# Tuning a nanobody against the strands and loops of PMI1

The surface this nanobody covers on Arabidopsis PLASTID MOVEMENT IMPAIRED 1 (PMI1) is a patch of β-strands and adjoining loops, where hydrophobic side chains lie near several glutamates.

Target sequence: LVRIGMQKLSCLLSVEVVAAQNLPASMNGLRLGVCVRKKETKDGAVQTMPCRVSQGSADFEETLFIKCHVYYSPANGKGSPAKFEARPFLFYLFAVDAKELEFGRHVVDLSELIQESVEKMNYEGARVRQWDMNWGLSGKAKGGELALKLGFQI

Starting nanobody: EVQLVESGGGLVQPGGSLRLSCAASGFTFSSEYWIGWVRRAPGKGEELVARISGSGDSTSYADSVKGRFTISADISKNTAYLQMNSLRVEDTAVYYCARDSGYEYGFDYWGQGTLVTVSS

Co-folded model of the target and the binder:
Amino acid sequence: LVRIGMQKLSCLLSVEVVAAQNLPASMNGLRLGVCVRKKETKDGAVQTMPCRVSQGSADFEETLFIKCHVYYSPANGKGSPAKFEARPFLFYLFAVDAKELEFGRHVVDLSELIQESVEKMNYEGARVRQWDMNWGLSGKAKGGELALKLGFQI
Amino acid sequence: EVQLVESGGGLVQPGGSLRLSCAASGFTFSSEYWIGWVRRAPGKGEELVARISGSGDSTSYADSVKGRFTISADISKNTAYLQMNSLRVEDTAVYYCARDSGYEYGFDYWGQGTLVTVSS
């Protein structure tokens, strides 16, 4: 038994894929996508529709919503806070027609976002549920960046 | 053999709502296929509006409609829906239901389209 004493939290992960930008001119005309999936498995992968690079930018302007679960140990009355089991997601840019190209991979653990949201609420009374990400790209996209906004709903 | 039939289009005032339906036949909704709504405004190309996975677990929206439109599916009726709220004049278009296999990065079957006109 993997999760004795834990409870299951149903979450909706939101991924607003803004743009890949500052791309080298050699990438103009490529069709790009952004893939999001659980790091441990390949099932349940979700990706944007293809977006063609023009003048160094692929402007996706698409938001993905992914149903998922996070297990946690509840807070107790003795001051122990809730603890969330790791739930890492893998993010990467890909070229639709040239899948051998790699532009880097990024991992975000949803449990850490949830934990940060809980802590900010407890410490500052702030409801932080959106995180702006601007990730440097590698490979043929070196010098470029991938802009996303991550969030969750319970 | 595969068919997608849209219904529910019409004339509505800005701020109004419409619900589009897409009845599918020749295949069943499954994790293998996504169902999407694509629109073509007069003189403009295709614009993705929304997609839903056949399992219903994942959706996507163009940011221009996010928060106003909701895609859903009723697997028992093999039908997808697009609830359109807070409609604007720029939402005027022919709306097409389409099937996305995912593996080909595009839509392989299209419905006939249903016209939505948002005008005061």
């Amino acid at each position: 038994l993997v999760r004795i004493g834990m409870q299951k939290l149903s979450c909706l992960l939101s991924v607003e894929v803004v743009a890949a930008q500052n791309l080298p001119a050699s990438m103009n005309g490529l069709r790009l996508g952004v893939c999001v999936r659980k790091k441990e498995t390949k099932d349940g992968a979700v990706q944007t529709m293809p977006c063609r690079v023009s003048q160094g930018s692929a402007d996706f302007e698409e938001t993905l919503f992914i149903k998922c679960h996070v297990y946690y140990s509840p807070a107790n009355g003795k001051g122990s806070p809730a603890k969330f089991e790791a739930r890492p997601f893998l993010f990467y840019l890909f070229a639709v027609d040239a899948k051998e190209l790699e532009f880097g991979r990024h991992v975000v653990d949803l449990s850490e976002l949830i934990q940060e949201s809980v802590e900010k609420m407890n410490y500052e009374g702030a409801r932080v549920r959106q995180w702006d990400m601007n990730w440097g790209l590698s490979g043929k996209a070196k010098g470029g960046e991938l802009a996303l906004k991550l969030g969750f709903q319970i | 053999e595969v068919q997608l039939v849209e219904s529910g289009g019409g004339l509505v005032q800005p701020g109004g709502s419409l619900r589009l339906s897409c009845a599918a036949s020749g295949f069943t909704f499954s994790s293998e296929y996504w169902i999407g709504w694509v629109r073509r405004a007069p003189g403009k190309g295709e614009e993705l509006v929304a997609r839903i996975s056949g399992s219903g677990d994942s959706t996507s929206y163009a940011d221009s409609v996010k928060g106003r439109f909701t895609i859903s599916a009723d697997i028992s009726k093999n039908t997808a829906y697009l609830q359109m709220n807070s409609l604007r004049v720029e939402d005027t278009a022919v709306y097409y239901c389409a099937r996305d296999s995912g593996y080909e990065y595009g839509f392989d079957y299209w419905g006939q389209g249903t016209l939505v006109t948002v005008s005061s």

Numbering runs sequentially along each chain and follows no antibody scheme. All structures and outcomes here are computed rather than measured, so real binding may differ. Each step modifies the parent sequence, meaning the best design so far.

## Step 1: Tyr103→Glu, Glu104→Leu, Gly106→Ser

Together, Tyr103→Glu, Glu104→Leu and Gly106→Ser are expected to leave the complex about as stable as before. None of these CDR3 positions holds a steady target contact with either side chain. Binder Tyr105 gains packing against target Pro50, without evident benefit, and the starting design remains the parent sequence.

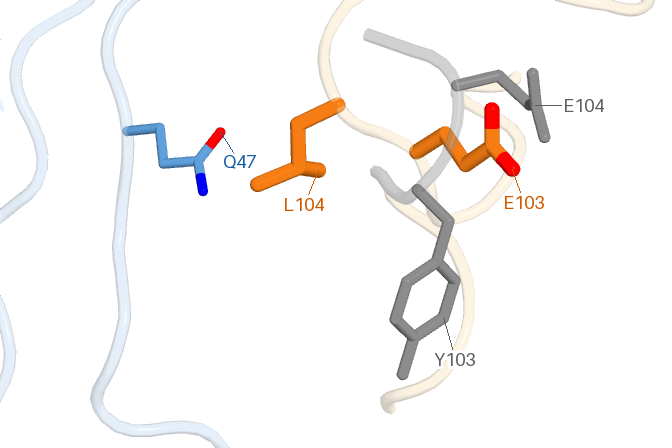
Tyr103→Glu and Glu104→Leu near target Gln47, with the old binder overlaid on the new pose, old side chains gray, new ones orange and target residues blue. In every panel, a dashed line is a polar contact in that particular model; some don't hold up in repeat predictions, and the text doesn't count them.

## Step 2: Asp63→Asn, Gly102→Pro

Asp63→Asn and Gly102→Pro in the binder are predicted to raise affinity. Framework Asp63 puts a negative charge beside target Glu16 while resting against Glu61 and Glu62. Asparagine, similar in size but neutral, keeps the backbone pairing with target Glu61 and hydrogen-bonds to Glu16, Glu61 and Thr63.

Relief of repulsion is a plausible explanation, but CDR3 changes too. Pro102 has no steady contact, yet binder Tyr105 now reaches target Met49, Pro50 and the Thr48 backbone. Neither substitution can take sole credit, and both carry forward.

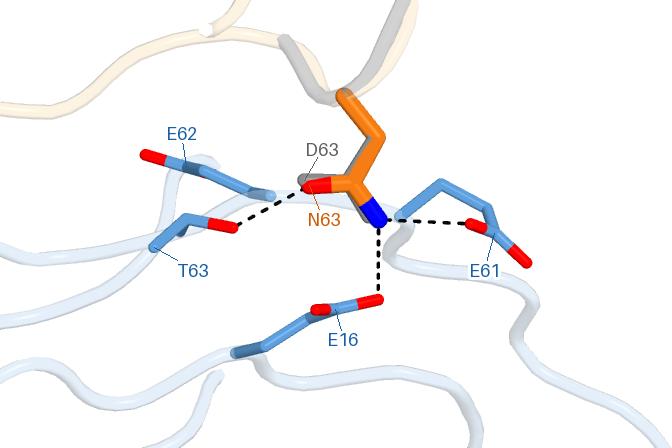
Asp63→Asn beside target Glu16, Glu61, Glu62 and Thr63.

## Step 3: Ser58→Tyr, Tyr105→Trp, Gly106→Ser

The variant with Ser58→Tyr, Tyr105→Trp and Gly106→Ser probably binds less strongly than the parent sequence, as modelled. In CDR2, Tyr58 lies against target Gly44, Val46 and Ile66, where serine only grazes the surface. However, Trp105 lacks the tyrosine's contacts with target Thr48 and Met49, and binder Leu48 loses its packing against target Glu62. Nothing is kept.

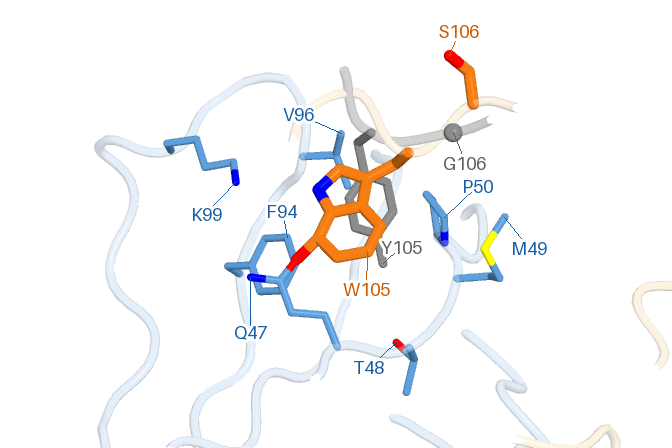
Tyr105→Trp and Gly106→Ser with target Gln47, Thr48, Met49, Pro50, Phe94 and Val96.

## Step 4: Ser58→Tyr, Gly106→Ser

Ser58→Tyr with Gly106→Ser is expected to leave the strength of the complex essentially unchanged. Tyr58 makes the same new contacts, while binder Tyr105 trades target Thr48 and Met49 for Lys99. Only position 105 differs from step 3, which points to tryptophan as the likely liability there. The parent sequence stays.

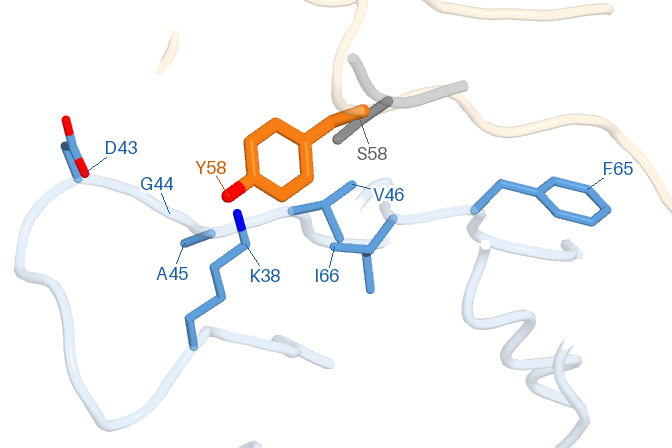
Ser58→Tyr among target residues including Gly44, Val46 and Ile66.

## Step 5: Gly106→Ser

Gly106→Ser alone is predicted to leave affinity intact. Glycine and serine both merely brush target Met49. Binder Tyr105 again exchanges target Thr48 and Met49 for Lys99, so the serine appears to shift its neighbour at little net cost. It is not adopted here.

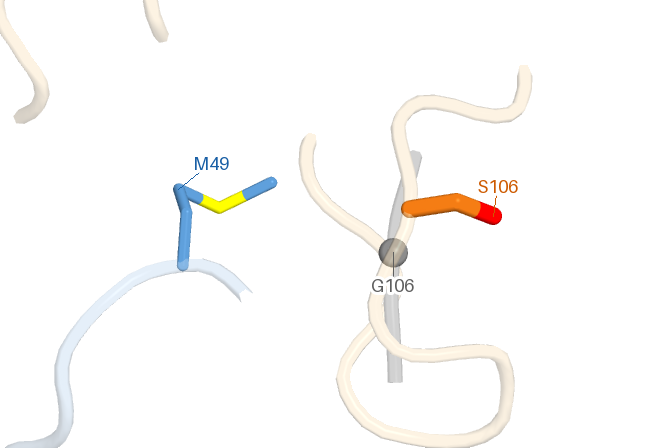
Gly106→Ser next to target Met49.

## Step 6: Ser58→Tyr, Thr59→Ile, Gly106→Ser

With Ser58→Tyr, Thr59→Ile and Gly106→Ser, computed binding is about as strong as for the parent sequence, which is retained. Binder position 59 pairs with target Phe65 through the backbone, which presumably explains why another β-branched residue serves equally well. Tyr58 adds a hydrogen bond to the target Asp43 backbone, while binder Tyr105 again lets go of target Thr48 and Met49.

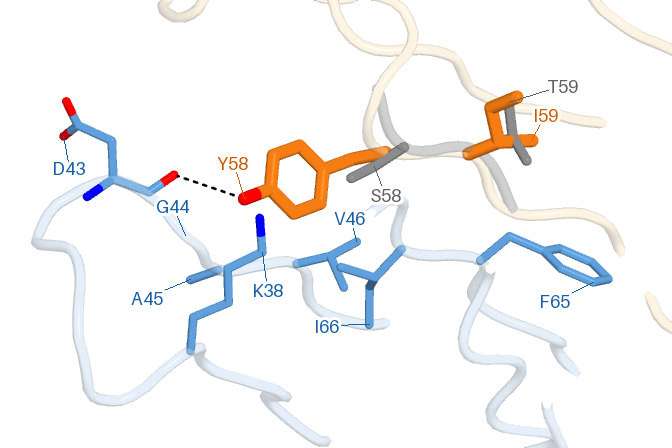
Ser58→Tyr and Thr59→Ile with target Asp43, Gly44, Val46, Phe65 and Ile66.

## Step 7: Arg51→Val, Ser58→Leu, Tyr105→Phe, Phe107→Ile

Combining Arg51→Val, Ser58→Leu, Tyr105→Phe and Phe107→Ile is expected to weaken the complex severely. No reliable binding arrangement emerges, so only the old contacts offer clues.

In the parent sequence, Arg51 of CDR2 forms a salt bridge with target Glu62, hydrogen-bonds to the Gln47 backbone and lies against Met49, which binder Phe107 also contacts. Valine's side chain can supply neither polar interaction. That makes it a reasonable suspect, although the four substitutions cannot be separated here. All are discarded.

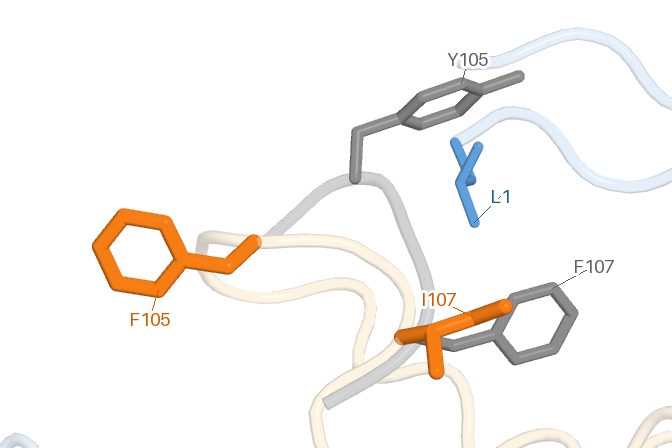
Tyr105→Phe and Phe107→Ile with target Leu1, the old binder overlaid on the new pose.

## Step 8: Glu32→Arg, Ser58→Tyr, Lys66→Ala, Tyr103→Ser, Gly106→Ser

Glu32→Arg, Ser58→Tyr, Lys66→Ala, Tyr103→Ser and Gly106→Ser are together predicted to raise affinity slightly. Tyr58 covers target Gly44, Ala45, Val46 and Ile66, and binder Pro102 gains a backbone hydrogen bond to target Gln47. Framework Ala66 gives up lysine's salt bridge with target Glu16, while binder positions 32 and 103 make no lasting contact.

Since Tyr58 with Ser106 is neutral in step 4, the other substitutions seem to contribute, though their own contacts do not explain how. All five enter the parent sequence.

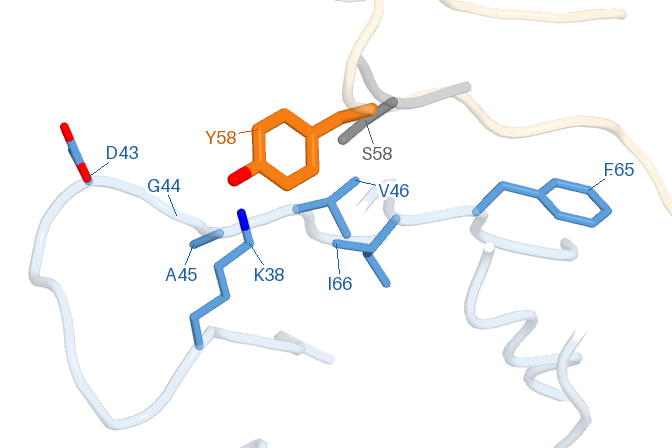
Ser58→Tyr with target residues including Gly44, Ala45, Val46 and Ile66.

## Step 9: Arg32→Asn, Ala66→Ser, Asp100→Tyr

The variant carrying Arg32→Asn, Ala66→Ser and Asp100→Tyr is modelled to bind more strongly than the parent sequence. In CDR3, Asp100 has no steady target contact, whereas Tyr100 settles against target Met49. Aromatic rings suit methionine's polarizable sulfur, making this the likeliest source of the gain. Asn32 stays off the interface, and Ser66 only skims target Thr63 and Phe65. All three carry forward.

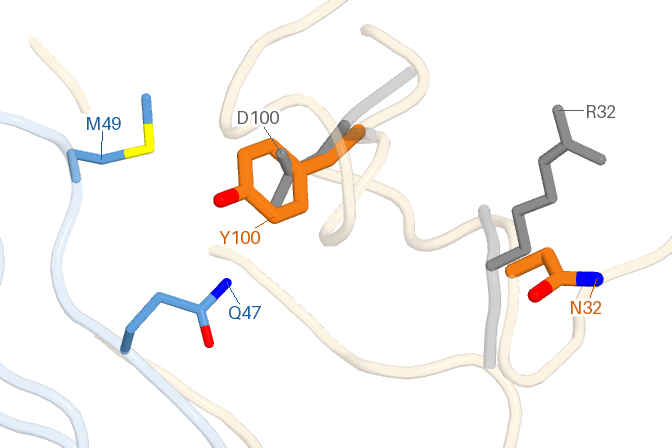
Asp100→Tyr and Arg32→Asn with target Gln47 and Met49.

## Step 10: Phe29→Ile, Asn32→Arg, Ser66→Lys

Phe29→Ile, Asn32→Arg and Ser66→Lys are expected to leave the complex about equally stable. The two CDR1 positions have no persistent target contact. Lys66 restores the salt bridge to target Glu16, the hydrogen bond to Thr63 and packing against Phe65. The cost of desolvating and ordering a lysine may offset these gains. The parent sequence stands.

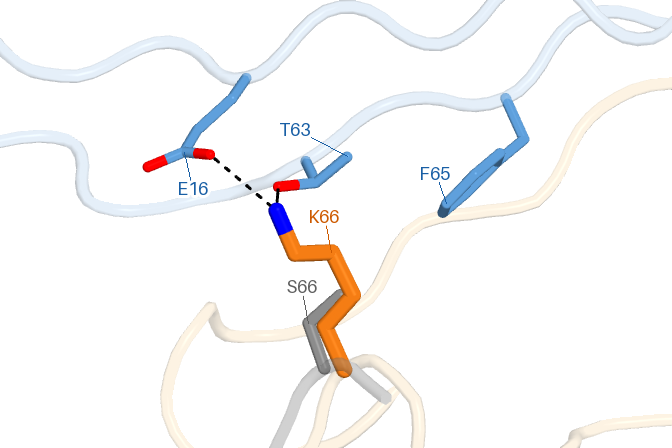
Ser66→Lys beside target Glu16, Thr63 and Phe65.

## Step 11: Phe29→Ile, Ser66→Ala

Phe29→Ile and Ser66→Ala are predicted to preserve affinity, and neither is kept. Ile29 has no steady contact, and Ala66, like serine, only grazes target Thr63. Steps 10 and 11 undo the step 9 substitutions at positions 32 and 66 without evident loss, strengthening the case for Tyr100.

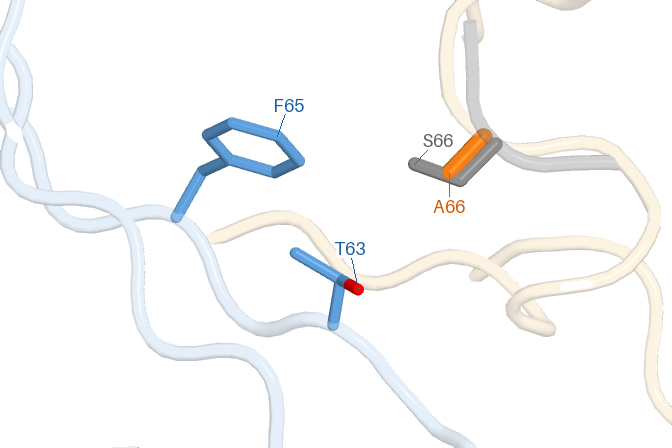
Ser66→Ala near target Thr63 and Phe65.

## Step 12: Tyr105→Phe

The Tyr105→Phe variant is computed to bind about as strongly as the parent sequence. Both rings sit against target Gln47, Pro50, Phe94 and Val96, so the hydroxyl looks dispensable in this background. Binder Asn63 loses a hydrogen bond to target Glu61 at no apparent cost. Tyrosine stays.

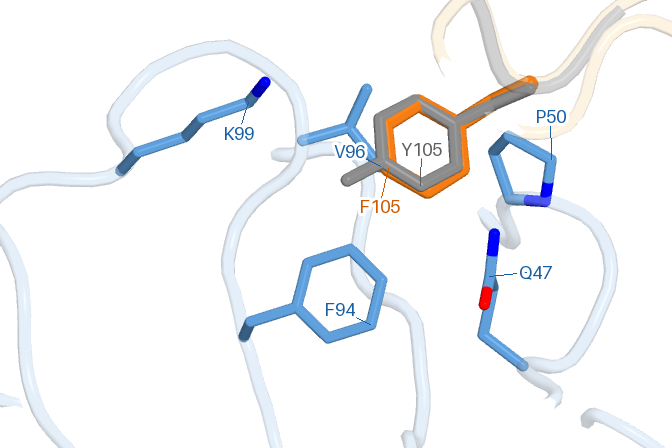
Tyr105→Phe among target Gln47, Pro50, Phe94, Val96 and Lys99.

## Step 13: Phe29→Ile

Phe29→Ile by itself is expected to make little difference to the strength of the complex. This fits a CDR1 position where neither side chain engages the target. The parent sequence keeps phenylalanine.

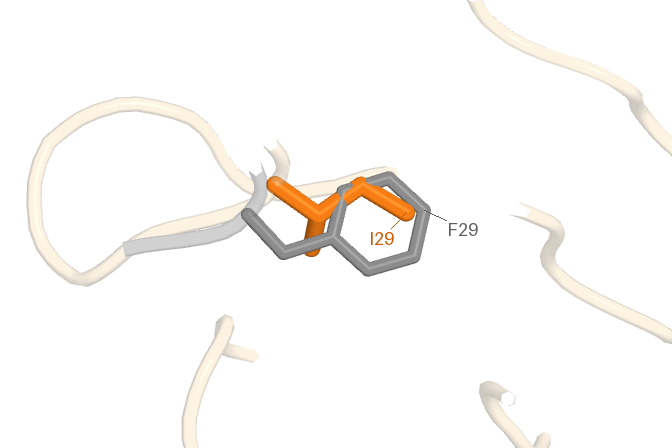
Phe29→Ile, with no target residue close enough to draw.

## Step 14: Phe29→Ile, Ser31→Arg, Ser66→Ala

Phe29→Ile, Ser31→Arg and Ser66→Ala are predicted to leave affinity much as it is. Even the long Arg31 finds no steady partner from CDR1, and Ala66 again makes only marginal contact with target Thr63. None is adopted.

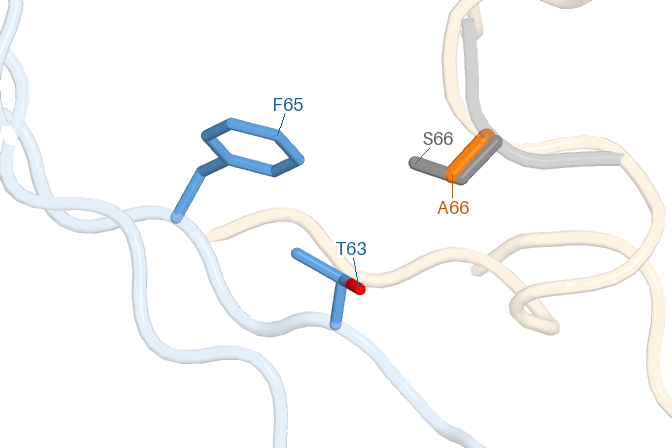
Ser66→Ala alongside target Thr63 and Phe65.

## The resulting design

The best design comes from step 9, with a confidently modelled interface and far better predicted binding than the start. Its net substitutions are Glu32→Asn, Ser58→Tyr, Asp63→Asn, Lys66→Ser, Asp100→Tyr, Gly102→Pro, Tyr103→Ser and Gly106→Ser.

Final sequence: EVQLVESGGGLVQPGGSLRLSCAASGFTFSSNYWIGWVRRAPGKGEELVARISGSGDYTSYANSVSGRFTISADISKNTAYLQMNSLRVEDTAVYYCARYSPSEYSFDYWGQGTLVTVSS

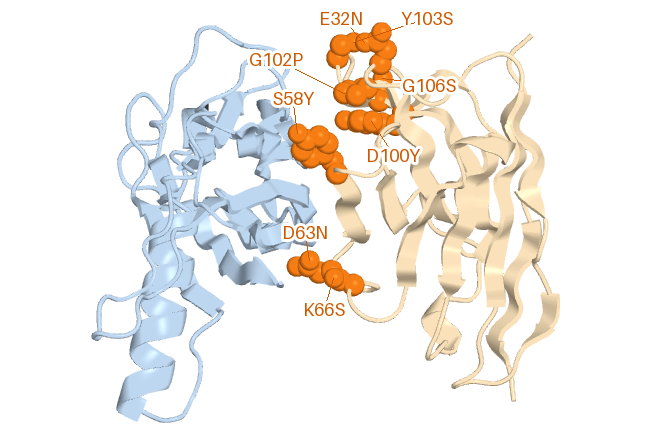
The final complex, with the target pale blue, the binder pale orange and side chains that differ from the start as orange spheres.

## What PMI1 wants from a binder

The predictions favor a binder that pairs with the target's strand, using the backbones of Asp57, Thr59, Tyr61 and Asn63 to meet target Lys67, Phe65, Thr63 and Glu61. Near the target's glutamates, the favored designs have a neutral hydrogen-bonding side chain at position 63 and keep Arg51 and Ser60 facing target Glu62.

Hydrophobic packing completes the interface. Binder Leu48, Tyr100 and Phe107 gather around target Met49, binder Trp34 covers target Val46, and either tyrosine or phenylalanine suits position 105. Extra contacts from binder Tyr58 or Lys66 bring no clear predicted gain, and positions 29, 31 and 32 tolerate the substitutions tried.

The predictions argue for avoiding a negative charge at binder position 63, tryptophan at 105, and shrinking Arg51 and Phe107 together, although each warning is inferred from variants with several substitutions.